# Mutating a minibinder against a Pseudoalteromonas YqcC-like protein

The target is a YqcC-like domain-containing protein from Pseudoalteromonas, or possibly one domain of it.

Target sequence: MSYSITQLLTQLQGELANAGLWQDKPVAEHLLQSSQPFCVDTLRFEQWLQFVFIPIMRALIHARHPLPSAIALTPMAEVYWSGRYAQLHTVLKRIDITLGGGE

Starting binder sequence: SFIEQFRESAEIIIKINPRLAGNLYNWFKWELKMQGGSDEDFEELKEAFEEVKEKVKKEKKKKQ

Co-folded model of the target and the binder:
Amino acid sequence: MSYSITQLLTQLQGELANAGLWQDKPVAEHLLQSSQPFCVDTLRFEQWLQFVFIPIMRALIHARHPLPSAIALTPMAEVYWSGRYAQLHTVLKRIDITLGGGE
Amino acid sequence: SFIEQFRESAEIIIKINPRLAGNLYNWFKWELKMQGGSDEDFEELKEAFEEVKEKVKKEKKKKQ
């Protein structure tokens, strides 16, 4: 029925790359050790998506486990990308709806 | 339950990419806050995280 979360993650990765926000180099390990949600003190939002959100979601999907709710992705996009990257706003809104409406 | 979902998810993440375990915990902590979780719920979440970390640590030593 809704296998679209895997497709939405792939679309998110593609839209990040299309916007020039996907990076080939990993972030420094200590930047992932934030105690703040979304690593707001150490990472840009696109870095958190690439190096935290997507890897966590793909690992859980691969293991066939329930996915965490990520309802806050749309507000985060509005904060950091206001007026920019329309396709990224769309994909994140779809992800929030998919996760908030079910598994 | 919310705590059991965290416990199961954290075990998977610690085994695959332990550096992301804290990020998952902070994510669940934030979600619990948005749901209006009690102080007891937050303590239960913290305890679950410590228990999962210890469980995986013991399994890792057993494999060595």

Every structure and effect described here rests on a computer prediction of the interface, not on a measurement.

## 1. S9L/L20V/F28Y

S9L/L20V/F28Y makes a far poorer predicted binder than the starting design, which remains the parent sequence. Beforehand, binder S9 in helix 1 lies against target L60, loop residue L20 against target V52 and I56, and F28 in helix 2 against target P68. The mutant cannot be placed on the target with confidence, so its contacts offer no explanation. Valine may be too short for that hydrophobic patch, but any of the mutations could be responsible.

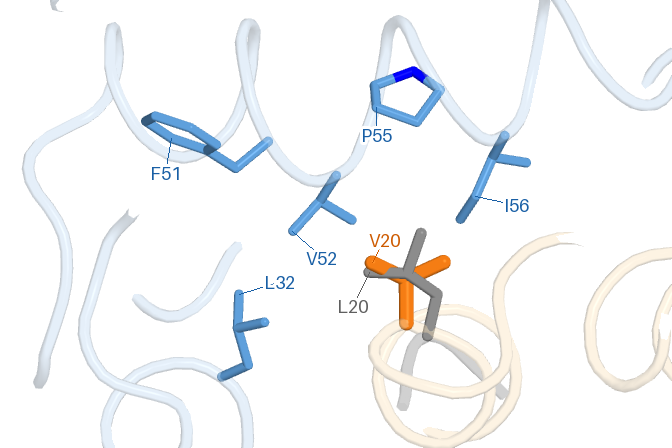
L20V near target V52 and I56, with the old side chain gray, the new one orange and target residues blue. Dashes in these pictures mark polar contacts in a single prediction; the description keeps to bonds found in a majority of the models.

## 2. N17L

N17L comes out ahead in the prediction and joins the parent sequence. The asparagine, in the loop after binder helix 1, has no consistent partner, whereas leucine rests against target P55. A proline ring offers a nonpolar surface, and covering it with a hydrophobic side chain probably outweighs the accompanying loss of contact between binder I16 and target A59.

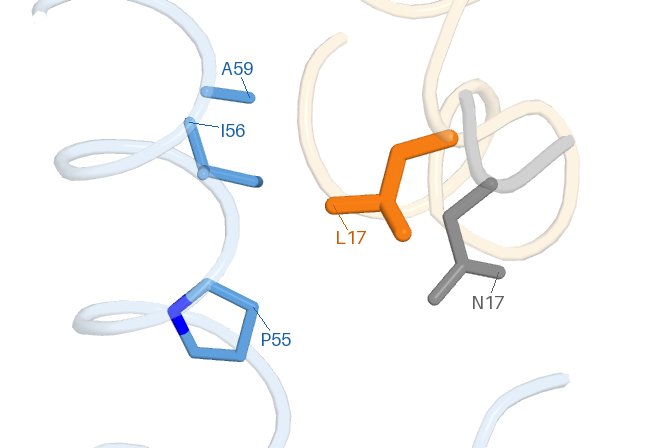
N17L beside target P55, I56 and A59.

## 3. I16E

With I16E, predicted binding is about the same, and the parent sequence stands. Binder I16, at the end of helix 1, now only grazes target A59 and A63, and glutamate finds no regular partner. Elsewhere, binder W27 trades target W48 for M57 and P68. Position 16 appears peripheral enough to accept a charge.

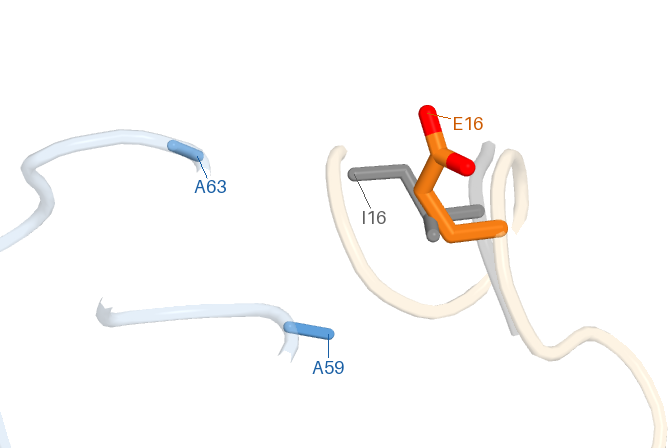
I16E with target A59 and A63.

## 4. E8K/I13A/E31R

E8K/I13A/E31R comes out behind in the prediction and is dropped. Binder position 8 leans on target H65 with either charge. In helix 2, R31 keeps the glutamate's contact with target A70, loses I71, and hydrogen-bonds to the backbone of S69 and A70. The likeliest cost is in helix 1, where alanine no longer reaches the target I56 and L60 that binder I13 covers, though this trial cannot separate the effects.

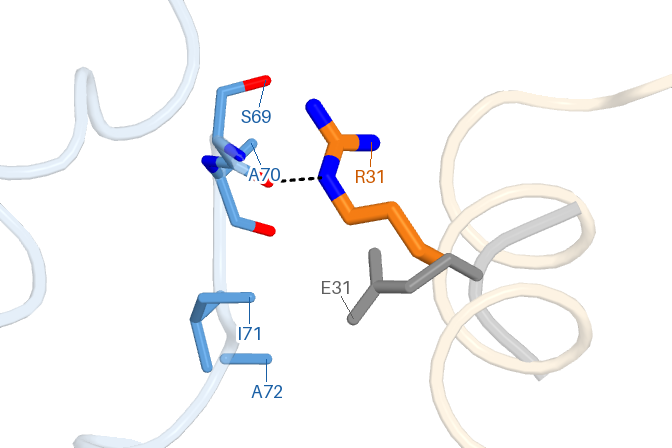
E31R alongside target S69, A70 and I71.

## 5. E8L/S9L/I13W

The helix 1 mutations E8L/S9L/I13W give a much poorer predicted binder and are discarded. In the parent sequence, E8 meets target H65, S9 meets target L60, and I13 sits on target I56 and L60. No reliable arrangement emerges for the mutant. Larger side chains may crowd this face, and S9L also appears in trial 1, but it is never tested alone.

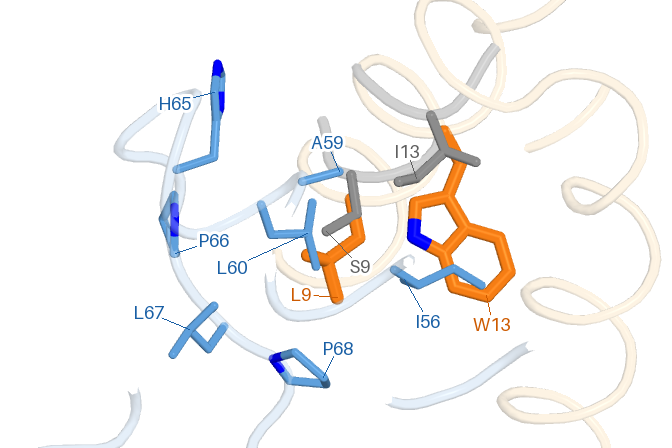
S9L and I13W near target I56, L60 and H65.

## 6. L20H

L20H comes out roughly level in the prediction, so leucine stays. Histidine preserves this binder loop position's contacts with target L32, V52 and I56 and adds a hydrogen bond to the backbone of target F51. A few other contacts shift as well. Burying a polar group means stripping away its water, so the new bond may merely repay that cost.

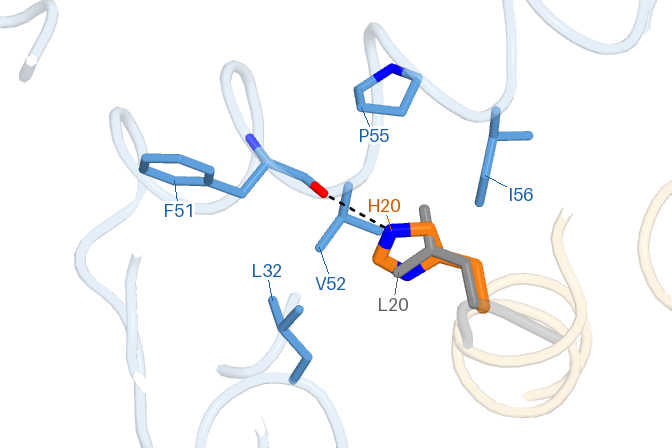
L20H among target L32, F51, V52 and I56.

## 7. W30F

W30F is neither a better nor a poorer predicted binder, and is not adopted. From binder helix 2, both side chains lie against target loop residues P37 and F38. Aromatic rings pair well with proline and with other aromatics, and in this parent sequence the smaller ring seems sufficient.

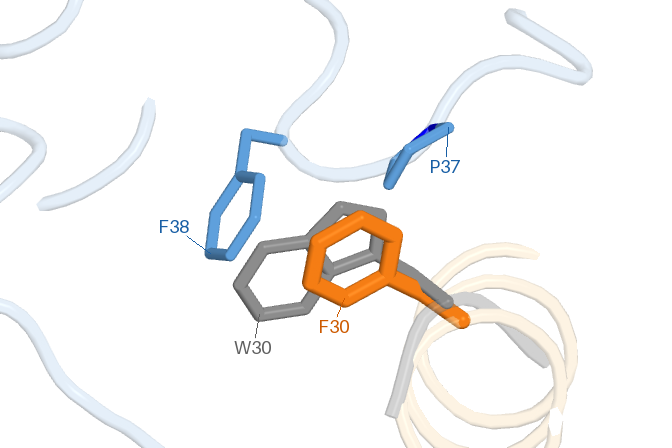
W30F next to target P37 and F38.

## 8. I12V

The prediction hardly changes with I12V, and the parent sequence keeps isoleucine. Valine is one carbon smaller but reaches the same target residues, L60, A63 and H65, from binder helix 1. Either branched hydrophobic side chain apparently covers this surface adequately.

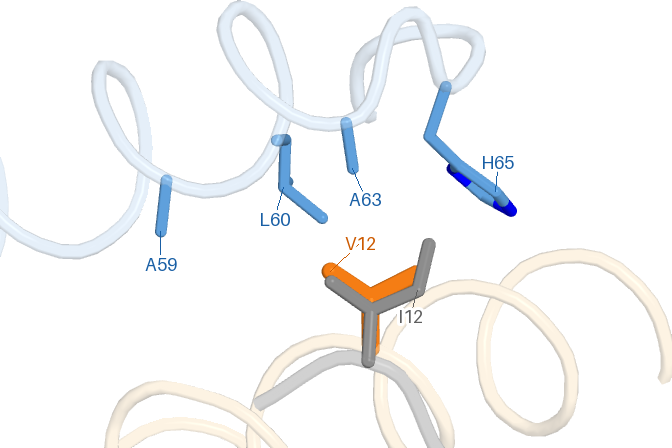
I12V with target L60, A63 and H65.

## 9. I12M/R19N/N23L

I12M/R19N/N23L falls far behind in the prediction and is set aside. Before mutation, binder I12 contacts target L60, A63 and H65, while loop residue R19 brushes target E29 and L32. Binder N23, in helix 2, touches target V52 and hydrogen-bonds to the backbone of L32. A leucine side chain cannot make that bond, which is one possible cause, but the mutant's placement is too uncertain to show what changes.

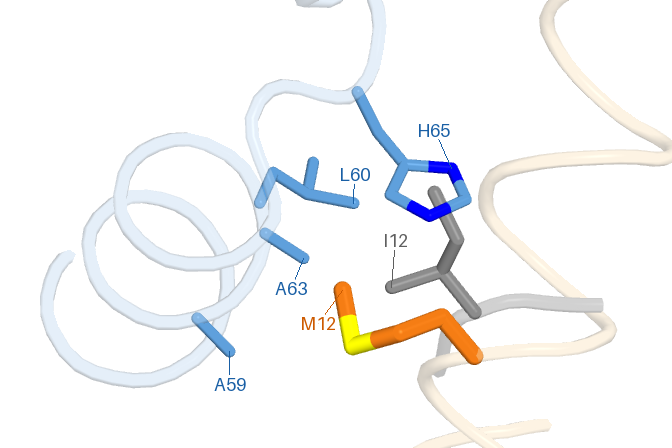
I12M near target L60, A63 and H65.

## 10. Q5E/K15R/W27I

Q5E/K15R/W27I is a far better predicted binder and becomes the parent sequence. In binder helix 1, position 5 only skims the target before and after, and position 15 has no consistent contact. In helix 2, W27 meets target W48, F53, I56 and I71, whereas I27 meets W48, P68 and I71.

Other binder residues gain interactions: S9 hydrogen-bonds to target H65, W30 hydrogen-bonds to the backbone of target I71, and E31 reaches target P68. A smaller residue at 27 may let helix 2 settle against that target loop, although the gain belongs to the three mutations together.

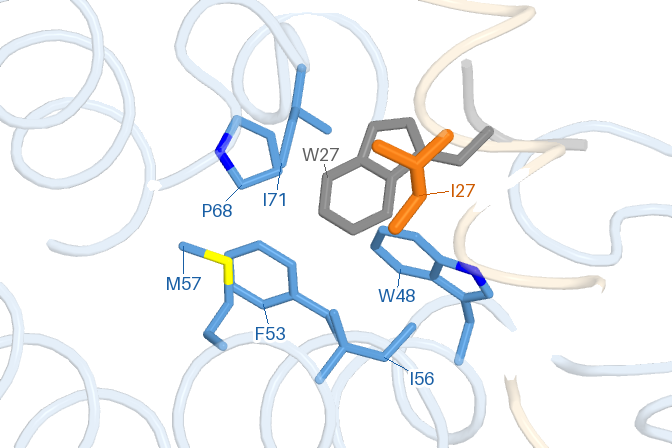
W27I amid target W48, F53, I56, P68 and I71.

## 11. N23P/N26D/W30Y

N23P/N26D/W30Y, all in helix 2, comes out far behind in the prediction and is not kept. Binder N23, N26 and W30 hydrogen-bond to the target backbone at L32, S34 and I71, respectively, and all these bonds disappear. P23 and D26 make only glancing contact, while Y30 retains target P37 and F38 but loses I71. Nearby, binder I27 and E31 lose target P68. The helix has plausibly lost the polar anchors that position it.

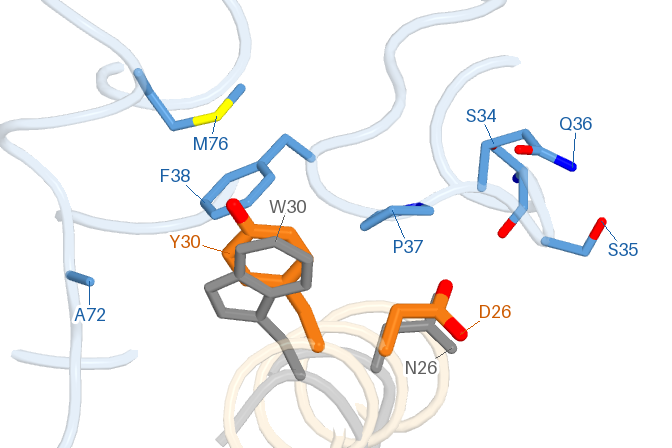
W30Y and N26D by target S34, S35, P37 and F38.

## 12. I16D/L20M/W30V

A poorer predicted binder results from I16D/L20M/W30V, leaving the parent sequence unchanged. Binder position 16 gives up only a faint contact with target A59. M20 keeps target V52 and I56 but loses L32, and V30 keeps target P37 and F38 but loses both the packing and the hydrogen bond at I71. Since position 16 accepts a negative charge in trial 3, the other two mutations are the likelier causes.

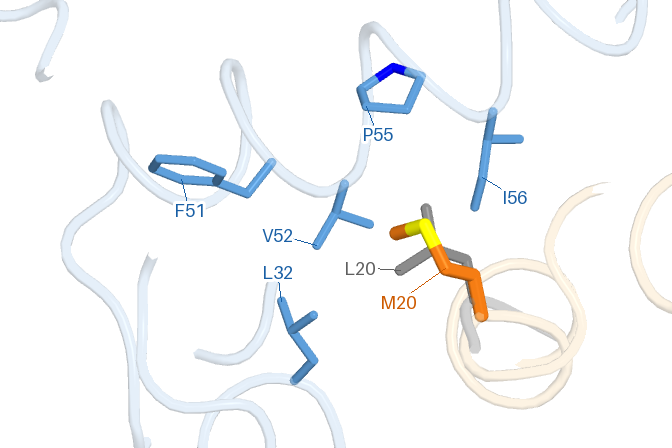
L20M with target L32, V52 and I56.

## 13. S9A/R19K/G22Q

S9A/R19K/G22Q comes out ahead in the prediction, and all three mutations are carried forward. In the binder loop, R19 already touches target E29, but K19 also forms a salt bridge with it. Binder A9 gives up serine's hydrogen bond to target H65, and Q22 lightly brushes target S34 and S35. Alanine and glutamine favor helices more than serine and glycine do, so steadier helices are a possible explanation alongside the charge pair.

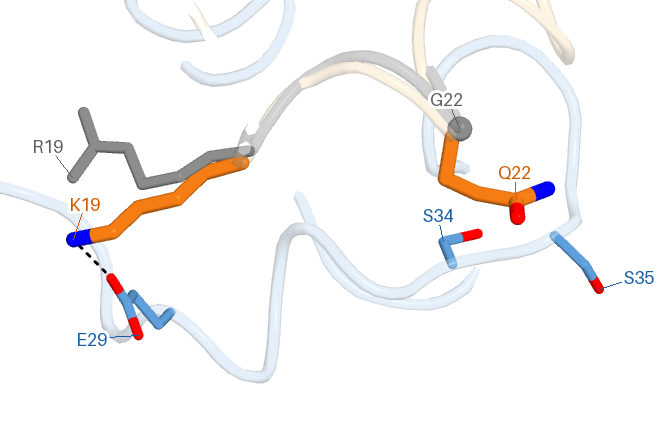
R19K and G22Q near target E29, S34 and S35.

## 14. I16E/W30Y/E31M

I16E/W30Y/E31M is a poorer predicted binder and goes no further. Binder position 16 has no regular partner either way. Y30 again holds target P37 and F38 without I71. M31 still lies against target P68 and A70, but the hydrogen bonds from binder E31 to the backbone of S69 and A70 are gone. Binder I27 also loses target P68 and I71, suggesting a looser fit along this whole target loop.

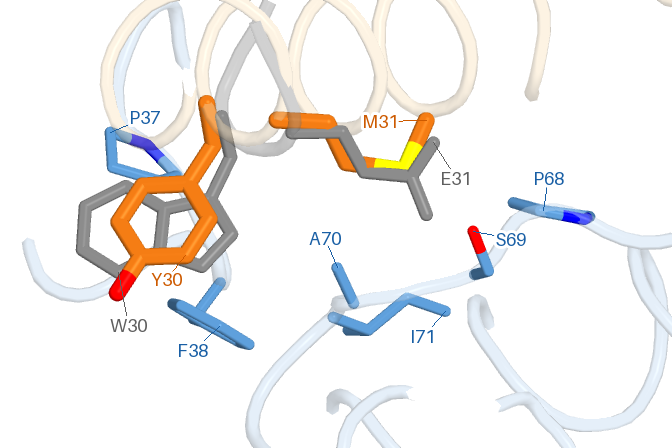
E31M and W30Y with target P37, F38 and P68 through I71.

## 15. I27W/W30Y/K62A

With I27W/W30Y/K62A, the design lands far behind in the prediction, and the parent sequence stands. Binder position 62, in helix 3, has no consistent target contact before or after. The restored W27 gains target F38 and F53 but loses P68, while binder Y30 loses target I71. Binder E31 also loses target P68 and its bond to S69, and new contacts from binder F2 and E5 evidently do not compensate. This fits a preference for a compact residue at 27, though W30Y clouds the comparison.

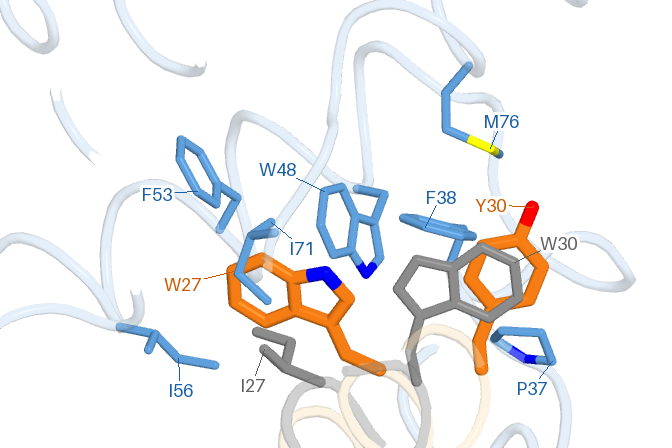
I27W and W30Y among target P37, F38, W48, F53 and I71.

## 16. K19E

K19E finishes about even in the prediction, so lysine is retained. Reversing the charge in this binder loop removes the salt bridge to target E29, leaving only marginal contact with E29, L32 and Q33. The bridge therefore seems to contribute little, as is common for charge pairs exposed to water, and it becomes a less convincing explanation for trial 13.

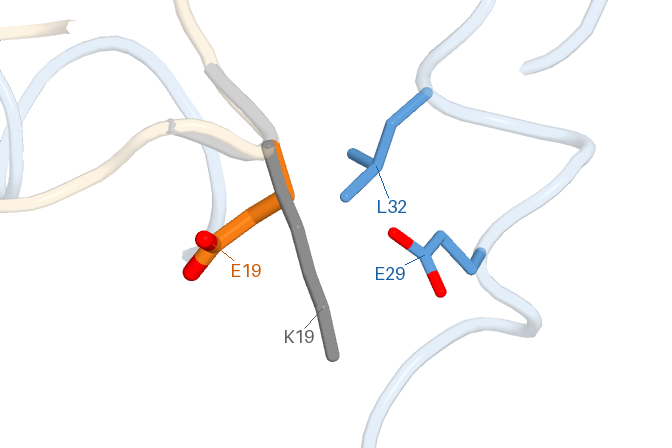
K19E beside target E29 and L32.

## 17. E5N/L20W/L24M

E5N/L20W/L24M yields a far poorer predicted binder and is dropped. Binder position 5 keeps the hydrogen bond from its backbone to target H65. W20 keeps leucine's partners and, like histidine earlier, bonds to the backbone of target F51. However, M24 in helix 2 only grazes target I56, where L24 rests, while binder I12 loses target L60 and binder I13 loses target I56. The bulky tryptophan may wedge these surfaces apart, though L24M could also contribute.

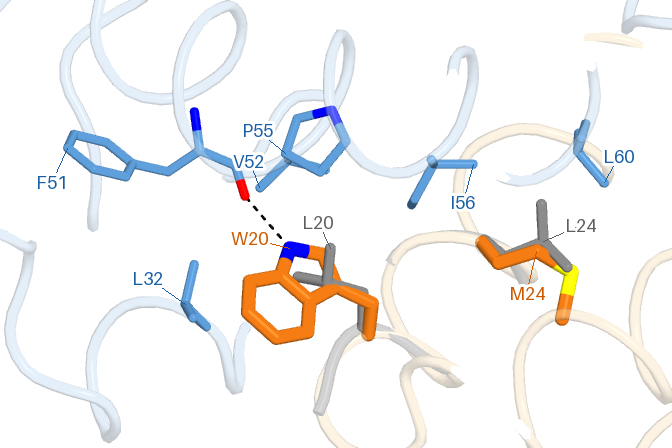
L20W and L24M near target F51, V52, I56 and L60.

## The final design and what the target wants

The best design comes from trial 13. It carries Q5E/S9A/K15R/N17L/R19K/G22Q/W27I and is a far better predicted binder than the starting design, with a confidently modelled interface.

Final binder sequence: SFIEEFREAAEIIIRILPKLAQNLYNIFKWELKMQGGSDEDFEELKEAFEEVKEKVKKEKKKKQ

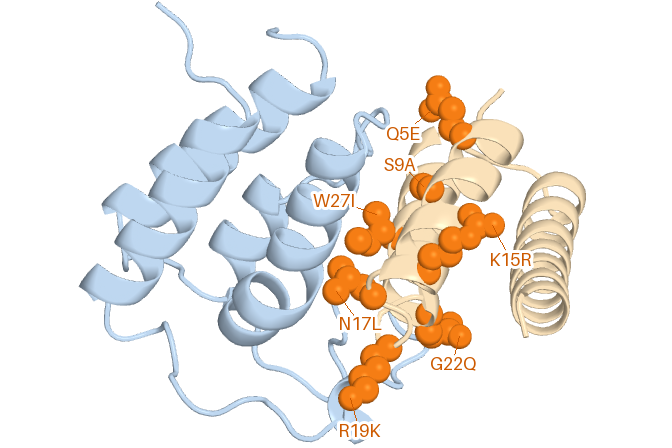
The final complex, with the target pale blue, the binder pale orange and side chains that differ from the start as orange spheres.

The predictions favor medium-sized hydrophobic side chains along the target's helical surface from V52 to A63. Binder I12, I13, L20 and L24 supply these, and L17, the only gain traced to a single mutation, extends the coverage to target P55. Valine at binder position 12 and histidine at 20 are tolerated without benefit.

Against the target's loops, the predictions favor a helix 2 that combines packing with hydrogen bonds to the target backbone. Binder I27 and F28 cover target P68, while binder N23, N26, W30 and E31 make the bonds. Phenylalanine suffices at 30 early on, but once W30 bonds to target I71, every design replacing it falls behind, always in company with other mutations. Charge at binder positions 16 and 19 seems to matter little.

The changes to avoid are inferred from combined mutations, so each is tentative. The predictions lean against tryptophan at binder positions 13, 20 or 27, leucine at 9, alanine at 13, and substitutions that remove the hydrogen bonds between helix 2 and the target backbone.